# Tuning a minibinder against a Winogradskyella EthD domain

The target is an EthD domain-containing protein from Winogradskyella.

Target sequence: MFKISVLYNNPENPSAFDAYYKEKHMPLVNQIEGLLNFELTRISSGPGGSPTDYYLLAELYFRDEEQMHESMGSPEGQATVDDLANFASAGVQIMVGKTVEW

Starting minibinder: SLSEEELRRLFEELARAVAEAVDAGDLKRASRILLEFLLKHPQYSSSSAFIRAVGRYVGDKELAAKVIRVYIFKELGAYPPYREAREEVERER

Every structure here is computed, and every rise, fall or lack of change in binding is an estimate rather than a measurement.

## Helix 3 and the target's 84–94 stretch

Say we build Ser47Leu and Ile72Thr into the binder: gain, loss, or no real change in predicted binding? A large loss, with no reliable bound structure. In the starting design, Ser47 on helix 3 hydrogen-bonds to the backbone of target Ile94, while Ile72 on helix 4 rests against target Val81 and Ile94. Leucine has no hydroxyl and threonine offers less nonpolar surface, so either could be responsible. The starting design remains the parent sequence, the best so far and the basis for the next step.

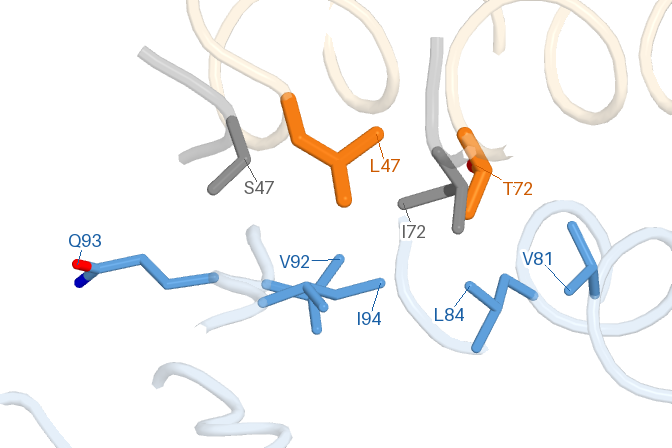
Ser47Leu and Ile72Thr near target Val81, Val92 and Ile94, with old side chains gray, new ones orange and target residues blue. Only one of the repeated predictions is pictured each time, with dashes for its possible hydrogen bonds; the text goes by what most predictions agree on, which may be fewer bonds.

Is the Ser47Trp and Arg52Lys variant predicted to bind more tightly than the parent sequence? No, far more weakly, and again it cannot be placed with confidence. Tryptophan puts a bulky ring where the serine hydroxyl was. Lysine keeps the charge of Arg52 but may not reproduce its packing and hydrogen bond at the backbone of target Ala90. Both substitutions are dropped.

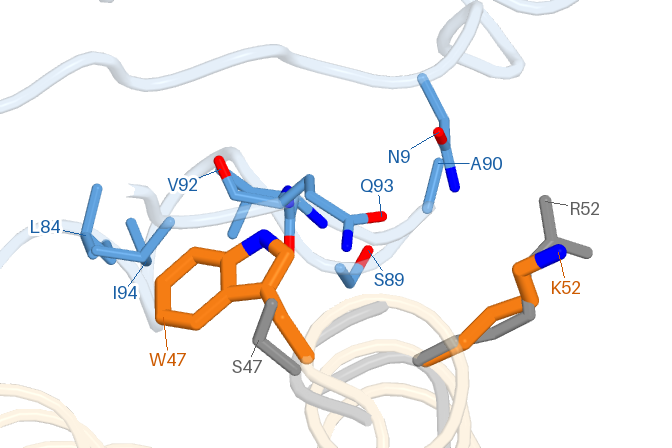
Ser47Trp and Arg52Lys, laid onto the earlier design's pose, near target Ala90, Val92 and Ile94.

Is Gly55Phe likely to harm binding? No, it is predicted to help. The binder's Gly55 only grazes target Ser89, whereas phenylalanine lies against target Leu84, Ala85, Ala88 and Ser89. The ring probably fills space that glycine leaves empty, and it may also steady helix 3. Although binder Ile72 loses touch with target Ile94, Phe55 joins the parent sequence.

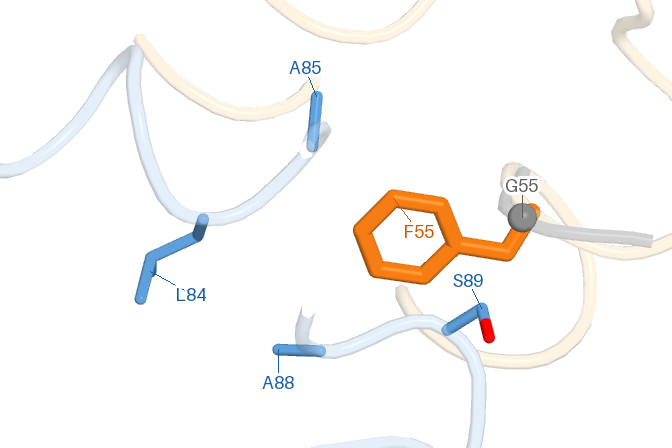
Gly55Phe beside target Leu84, Ala85, Ala88 and Ser89.

Is the computed effect of Ile51Met on affinity positive, negative or null? About null. Both hydrophobic side chains lean on target Val92, so methionine seems to do the same job as isoleucine. Binder Ile72 regains its contact with target Ile94 to no clear benefit, and the parent sequence keeps Ile51.

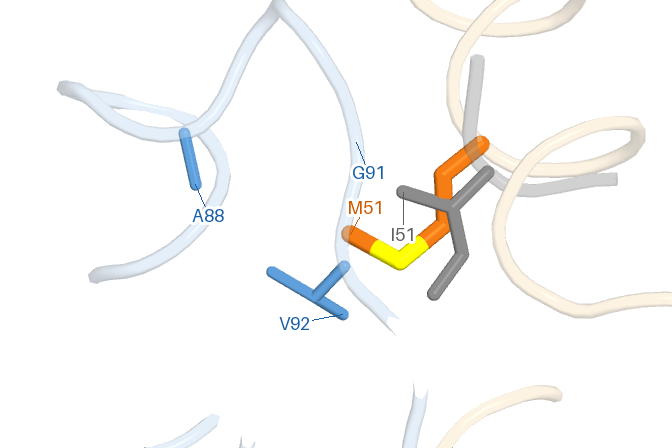
Ile51Met near target Ala88, Gly91 and Val92.

Suppose we introduce Ile51Val and Phe55Arg: does modelled binding rise, fall or hold? It falls sharply, leaving no trustworthy complex. Valine shortens the side chain that meets target Val92, and arginine brings a charge to the largely nonpolar patch around target Leu84 and Ala85. Either could spoil the fit, and neither is kept.

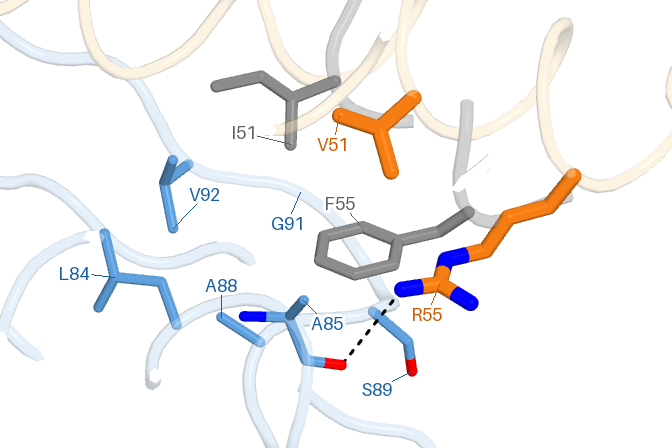
Ile51Val and Phe55Arg near target Leu84, Ala85, Ala88 and Val92.

## Contacts on both sides of the site

Do Ser48Leu and Ala78Leu give tighter predicted binding than the parent sequence? No, it is essentially unchanged. Leu78, in the loop after helix 4, reaches target His69, Met72 and Gly73, where alanine only skims His69. But Leu48 loses the backbone-to-backbone hydrogen bond that Ser48 makes with target Val92. Binder Arg52 also lets go of target Ala90, and binder Phe73 of target Met72. Gains and losses may cancel, and the parent sequence stands.

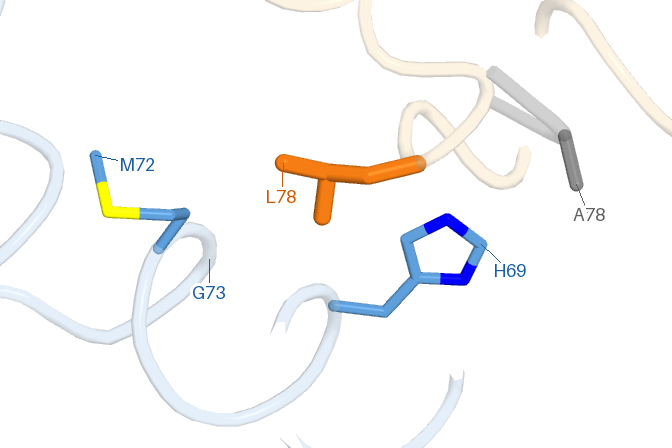
Ala78Leu near target His69, Met72 and Gly73, with the old binder laid onto the new pose.

Are Phe55Arg and Leu76Ala likely to be harmful? Yes, severely so in the prediction, which finds no convincing bound arrangement. Binder Leu76 nestles against target Ile4, Met68 and Met72, a hydrophobic cluster that alanine is probably too short to fill. Arg55 has now appeared in two large losses, making it a suspect, though never on its own. Both substitutions are discarded.

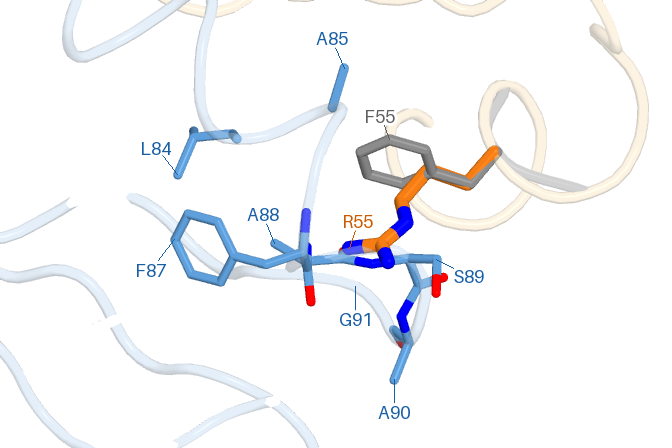
Phe55Arg, laid onto the earlier design's pose, near target Leu84, Ala85, Ala88 and Ser89.

Is the predicted effect of Arg52Pro with Ala65Thr positive, negative or null? Positive. Pro52 gives up arginine's hydrogen bond to target Ala90 and settles against target Gly91. Thr65, like alanine, touches target Asp82. Elsewhere, binder Ser48 trades its backbone bond to target Val92 for contact with Gln93, binder Arg69 picks up target Gln78, and binder Phe55 leaves target Leu84. Proline often disrupts helices, but its compact ring may suit this tight target loop. The credit cannot be divided, and both enter the parent sequence.

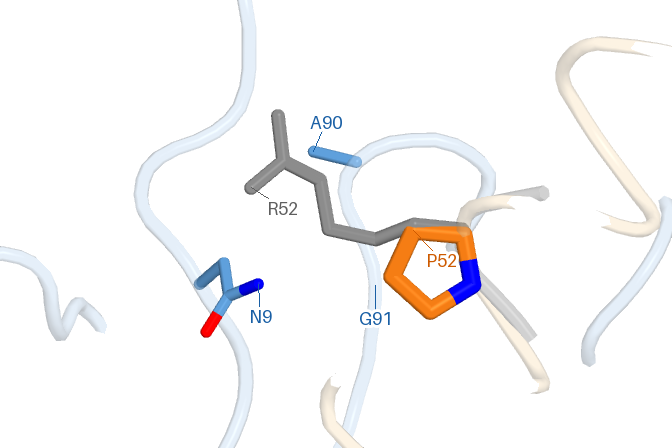
Arg52Pro near target Asn9, Ala90 and Gly91.

## Along helix 4

If we make Lys61Phe, is the forecast a gain, a loss or no real change in binding? A large loss. Binder Lys61 lies along target Ala85 and Asn86 and hydrogen-bonds to Asn86. Phenylalanine cannot make that bond and hardly reaches Ala85, while binder Arg69 slips off target Gln78. The position seems to need a flexible chain with a polar tip, so lysine stays.

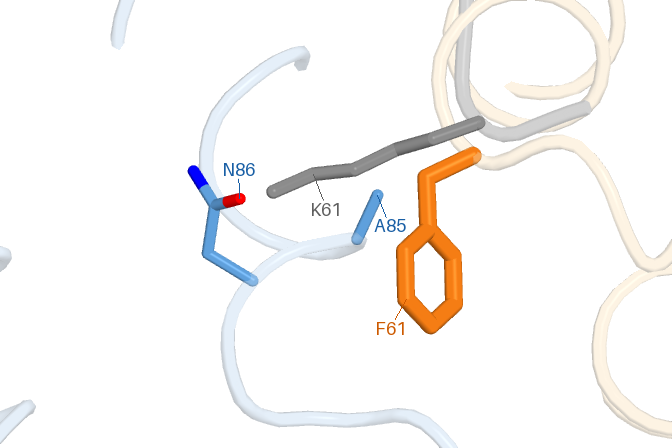
Lys61Phe beside target Ala85 and Asn86.

Is the Glu75Asp variant expected to hold the target more tightly than the parent sequence? No, more weakly. Binder Glu75 just brushes target Ile94 and Val96, and the shorter aspartate makes no lasting contact. Its neighbor Leu76 also loses target Ile4. With the charge unchanged, the cause may be reduced reach or aspartate's poorer fit in a helix. Glu75 is retained.

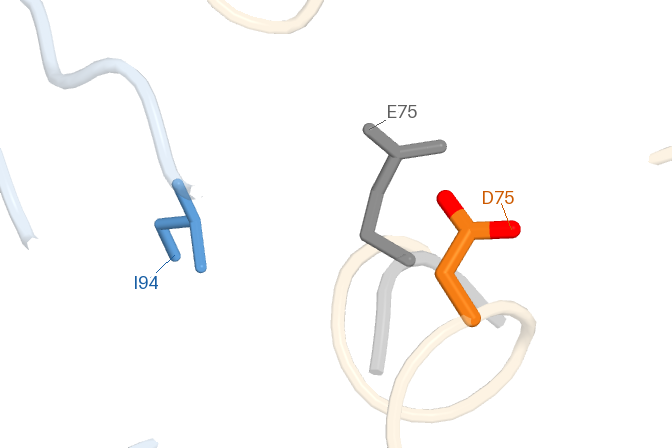
Glu75Asp near target Ile94.

Should we expect Lys61Met and Phe73Leu to hurt binding? Yes, the predicted damage is large. Met61 has lysine's flexibility but lacks its amino group, and the bond to target Asn86 disappears. Phe73 spreads across target Met72, Gln78 and Val81, while leucine scarcely meets Met72. Both sites lose contact, so blame cannot go to just one, and neither substitution is kept.

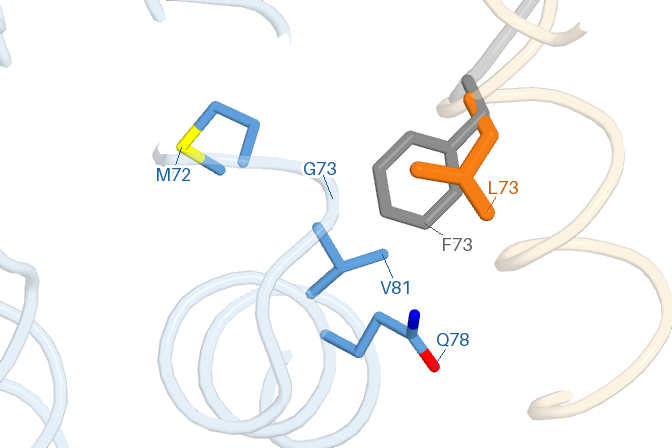
Phe73Leu near target Met72, Gly73, Gln78 and Val81.

Do Lys61Leu and Ala78Glu have a positive, negative or null effect on computed affinity? Negative. Leu61 still sits on target Ala85 but loses Asn86, and Glu78 touches target His69 more faintly than alanine does. Glu78 may contribute, yet every nonpolar replacement for Lys61 has forfeited the same hydrogen bond and fared worse. The parent sequence is unchanged.

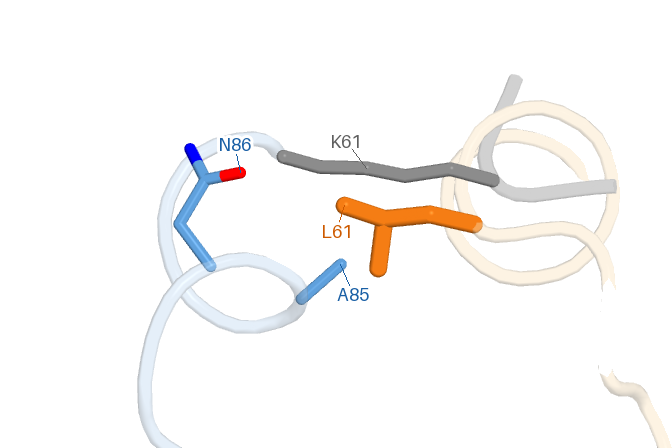
Lys61Leu beside target Ala85 and Asn86.

## The rim of the interface

Say we combine Ile51Met with Ala78Ser: gain, loss, or no real change in predicted binding? A gain. Ser78 keeps the contact with target His69 and adds a hydrogen bond to target Glu65, while Met51 shifts from target Val92 to Gly91. Binder Ser47 now bonds to the backbone of target Val92 instead of Ile94, and binder Ile72 gains target Leu84 and Ile94. Ile51Met alone was neutral earlier, which hints at the serine, but the background has since changed. Both join the parent sequence.

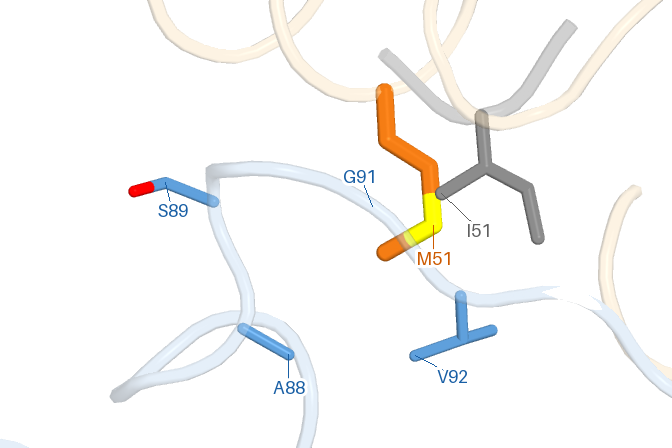
Ile51Met near target Ala88, Ser89, Gly91 and Val92.

With Ser47Ala and Arg69Ser, is the binder modelled to bind more tightly than the parent sequence? No, binding is weaker. Ala47 lacks the hydroxyl that bonds to target Val92. Ser69 still hydrogen-bonds to target Asp82, but without the charge pairing of arginine's salt bridge. Either loss could explain the result, and a new contact between binder Thr65 and target Ala85 does not compensate. Neither substitution is carried forward.

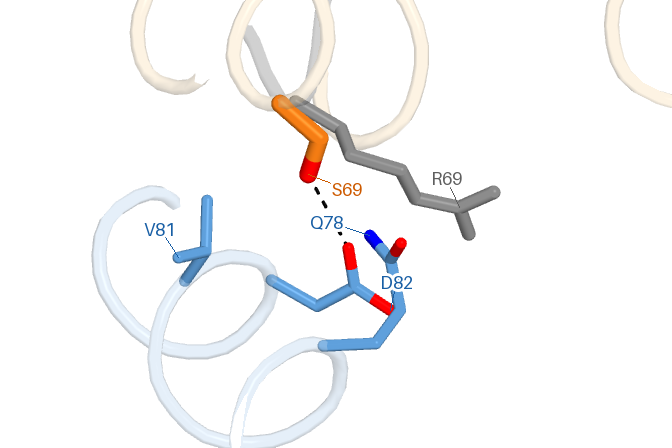
Arg69Ser near target Gln78, Val81 and Asp82.

Is Ser48Met likely to be harmful to binding? Yes, according to the prediction. Binder Ser48 makes only glancing contact with target Asn9 and Ala90, whereas methionine presses against Asn9 and Tyr54. The contacts do not explain the decline, but added contact evidently need not mean a better design. Serine stays.

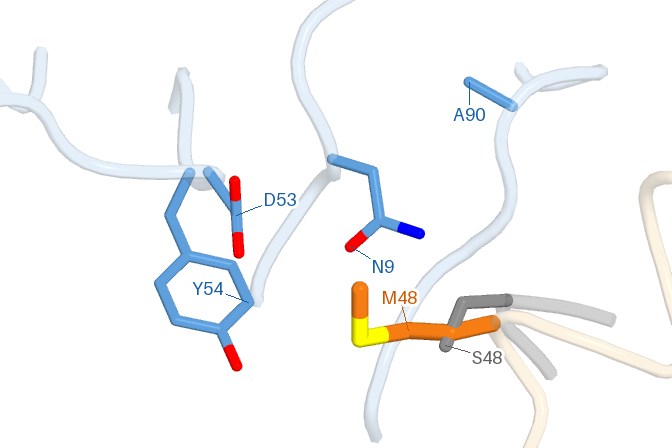
Ser48Met near target Asn9, Asp53, Tyr54 and Ala90.

Is the modelled effect of Ser47Asp with Glu75Lys positive, negative or null? Strongly negative. Asp47 touches target Gln93 and hydrogen-bonds to the backbone of Ile94 in place of Val92. Lys75 reverses a charge and only skims target Ile94, which Glu75 rests on in the current parent sequence. Holding aspartate's charge against the target strand may be costly, as may the looser contact at position 75. Both are dropped.

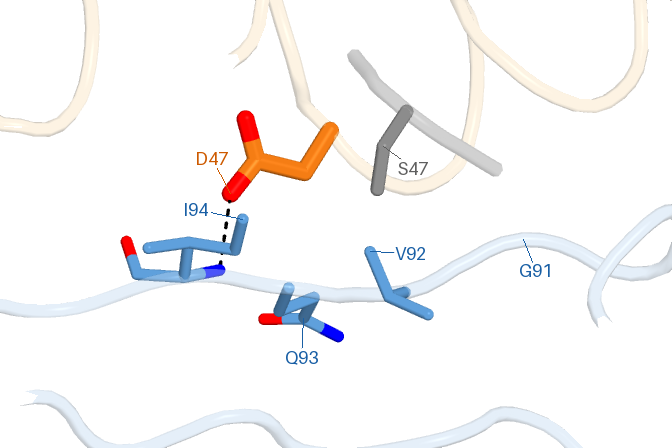
Ser47Asp near target Gly91, Val92, Gln93 and Ile94.

Suppose we put in Glu75Trp: does predicted binding gain, lose or stay level? It loses heavily. Tryptophan lies against target Ile94 just as glutamate does, so the contacts offer no explanation. Its bulk or the missing negative charge might matter, although charge alone did not suffice with aspartate. The parent sequence keeps Glu75.

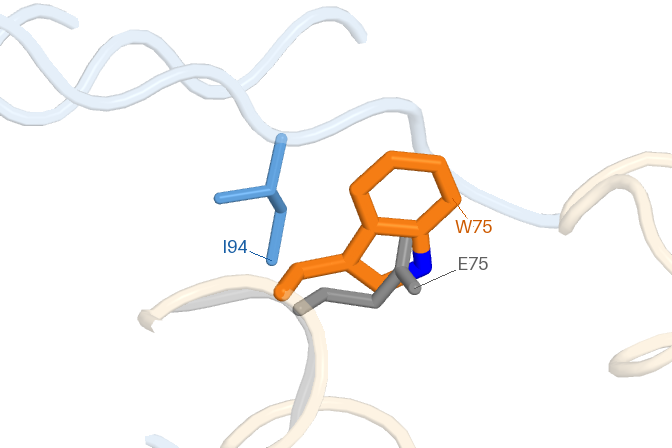
Glu75Trp beside target Ile94.

## What this target wants from a binder

The best design carries Ile51Met, Arg52Pro, Gly55Phe, Ala65Thr and Ala78Ser. It is predicted to bind far better than the starting design, and its interface is modelled with confidence.

Final sequence: SLSEEELRRLFEELARAVAEAVDAGDLKRASRILLEFLLKHPQYSSSSAFMPAVFRYVGDKELATKVIRVYIFKELGSYPPYREAREEVERER

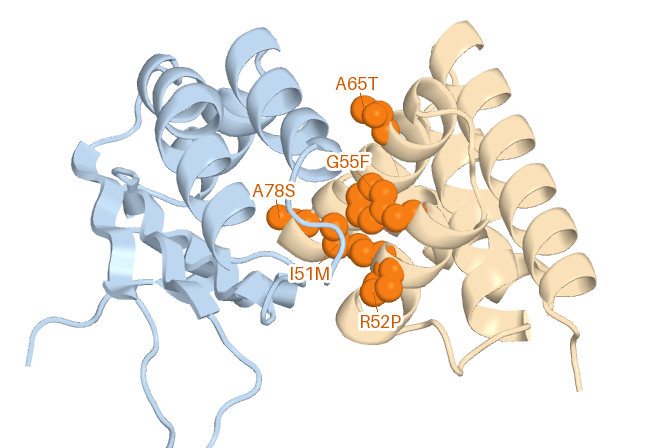
The whole final complex, with the target pale blue, the binder pale orange and side chains that differ from the start as orange spheres.

The predictions favor a hydrophobic center. Binder Phe55, the only improvement traced to a single substitution, covers target Ala85 and Ser89. Binder Ile72 meets target Val81, Leu84 and Ile94; binder Phe73 meets target Met72, Gln78 and Val81; and binder Leu76 meets target Ile4 and Met72. Beside them, the binder's Met51 and Pro52 fit against the target's Gly91 and Ala90, and its Thr65 touches target Asp82.

Around that center, the predictions favor specific polar side chains on the binder: a small hydroxyl at 47 for the target strand's backbone, lysine at 61 for target Asn86, arginine at 69 for target Asp82, and serine at 78 for target Glu65. Glutamate outperforms every alternative tried at binder position 75.

The clearest things to avoid in the binder are phenylalanine at 61, methionine at 48, and aspartate or tryptophan at 75, each predicted to weaken binding on its own. Replacing Ser47 or Arg69, putting a charge at 55, or shrinking Ile72, Phe73 or Leu76 also looks unfavorable, though that evidence comes only from paired substitutions.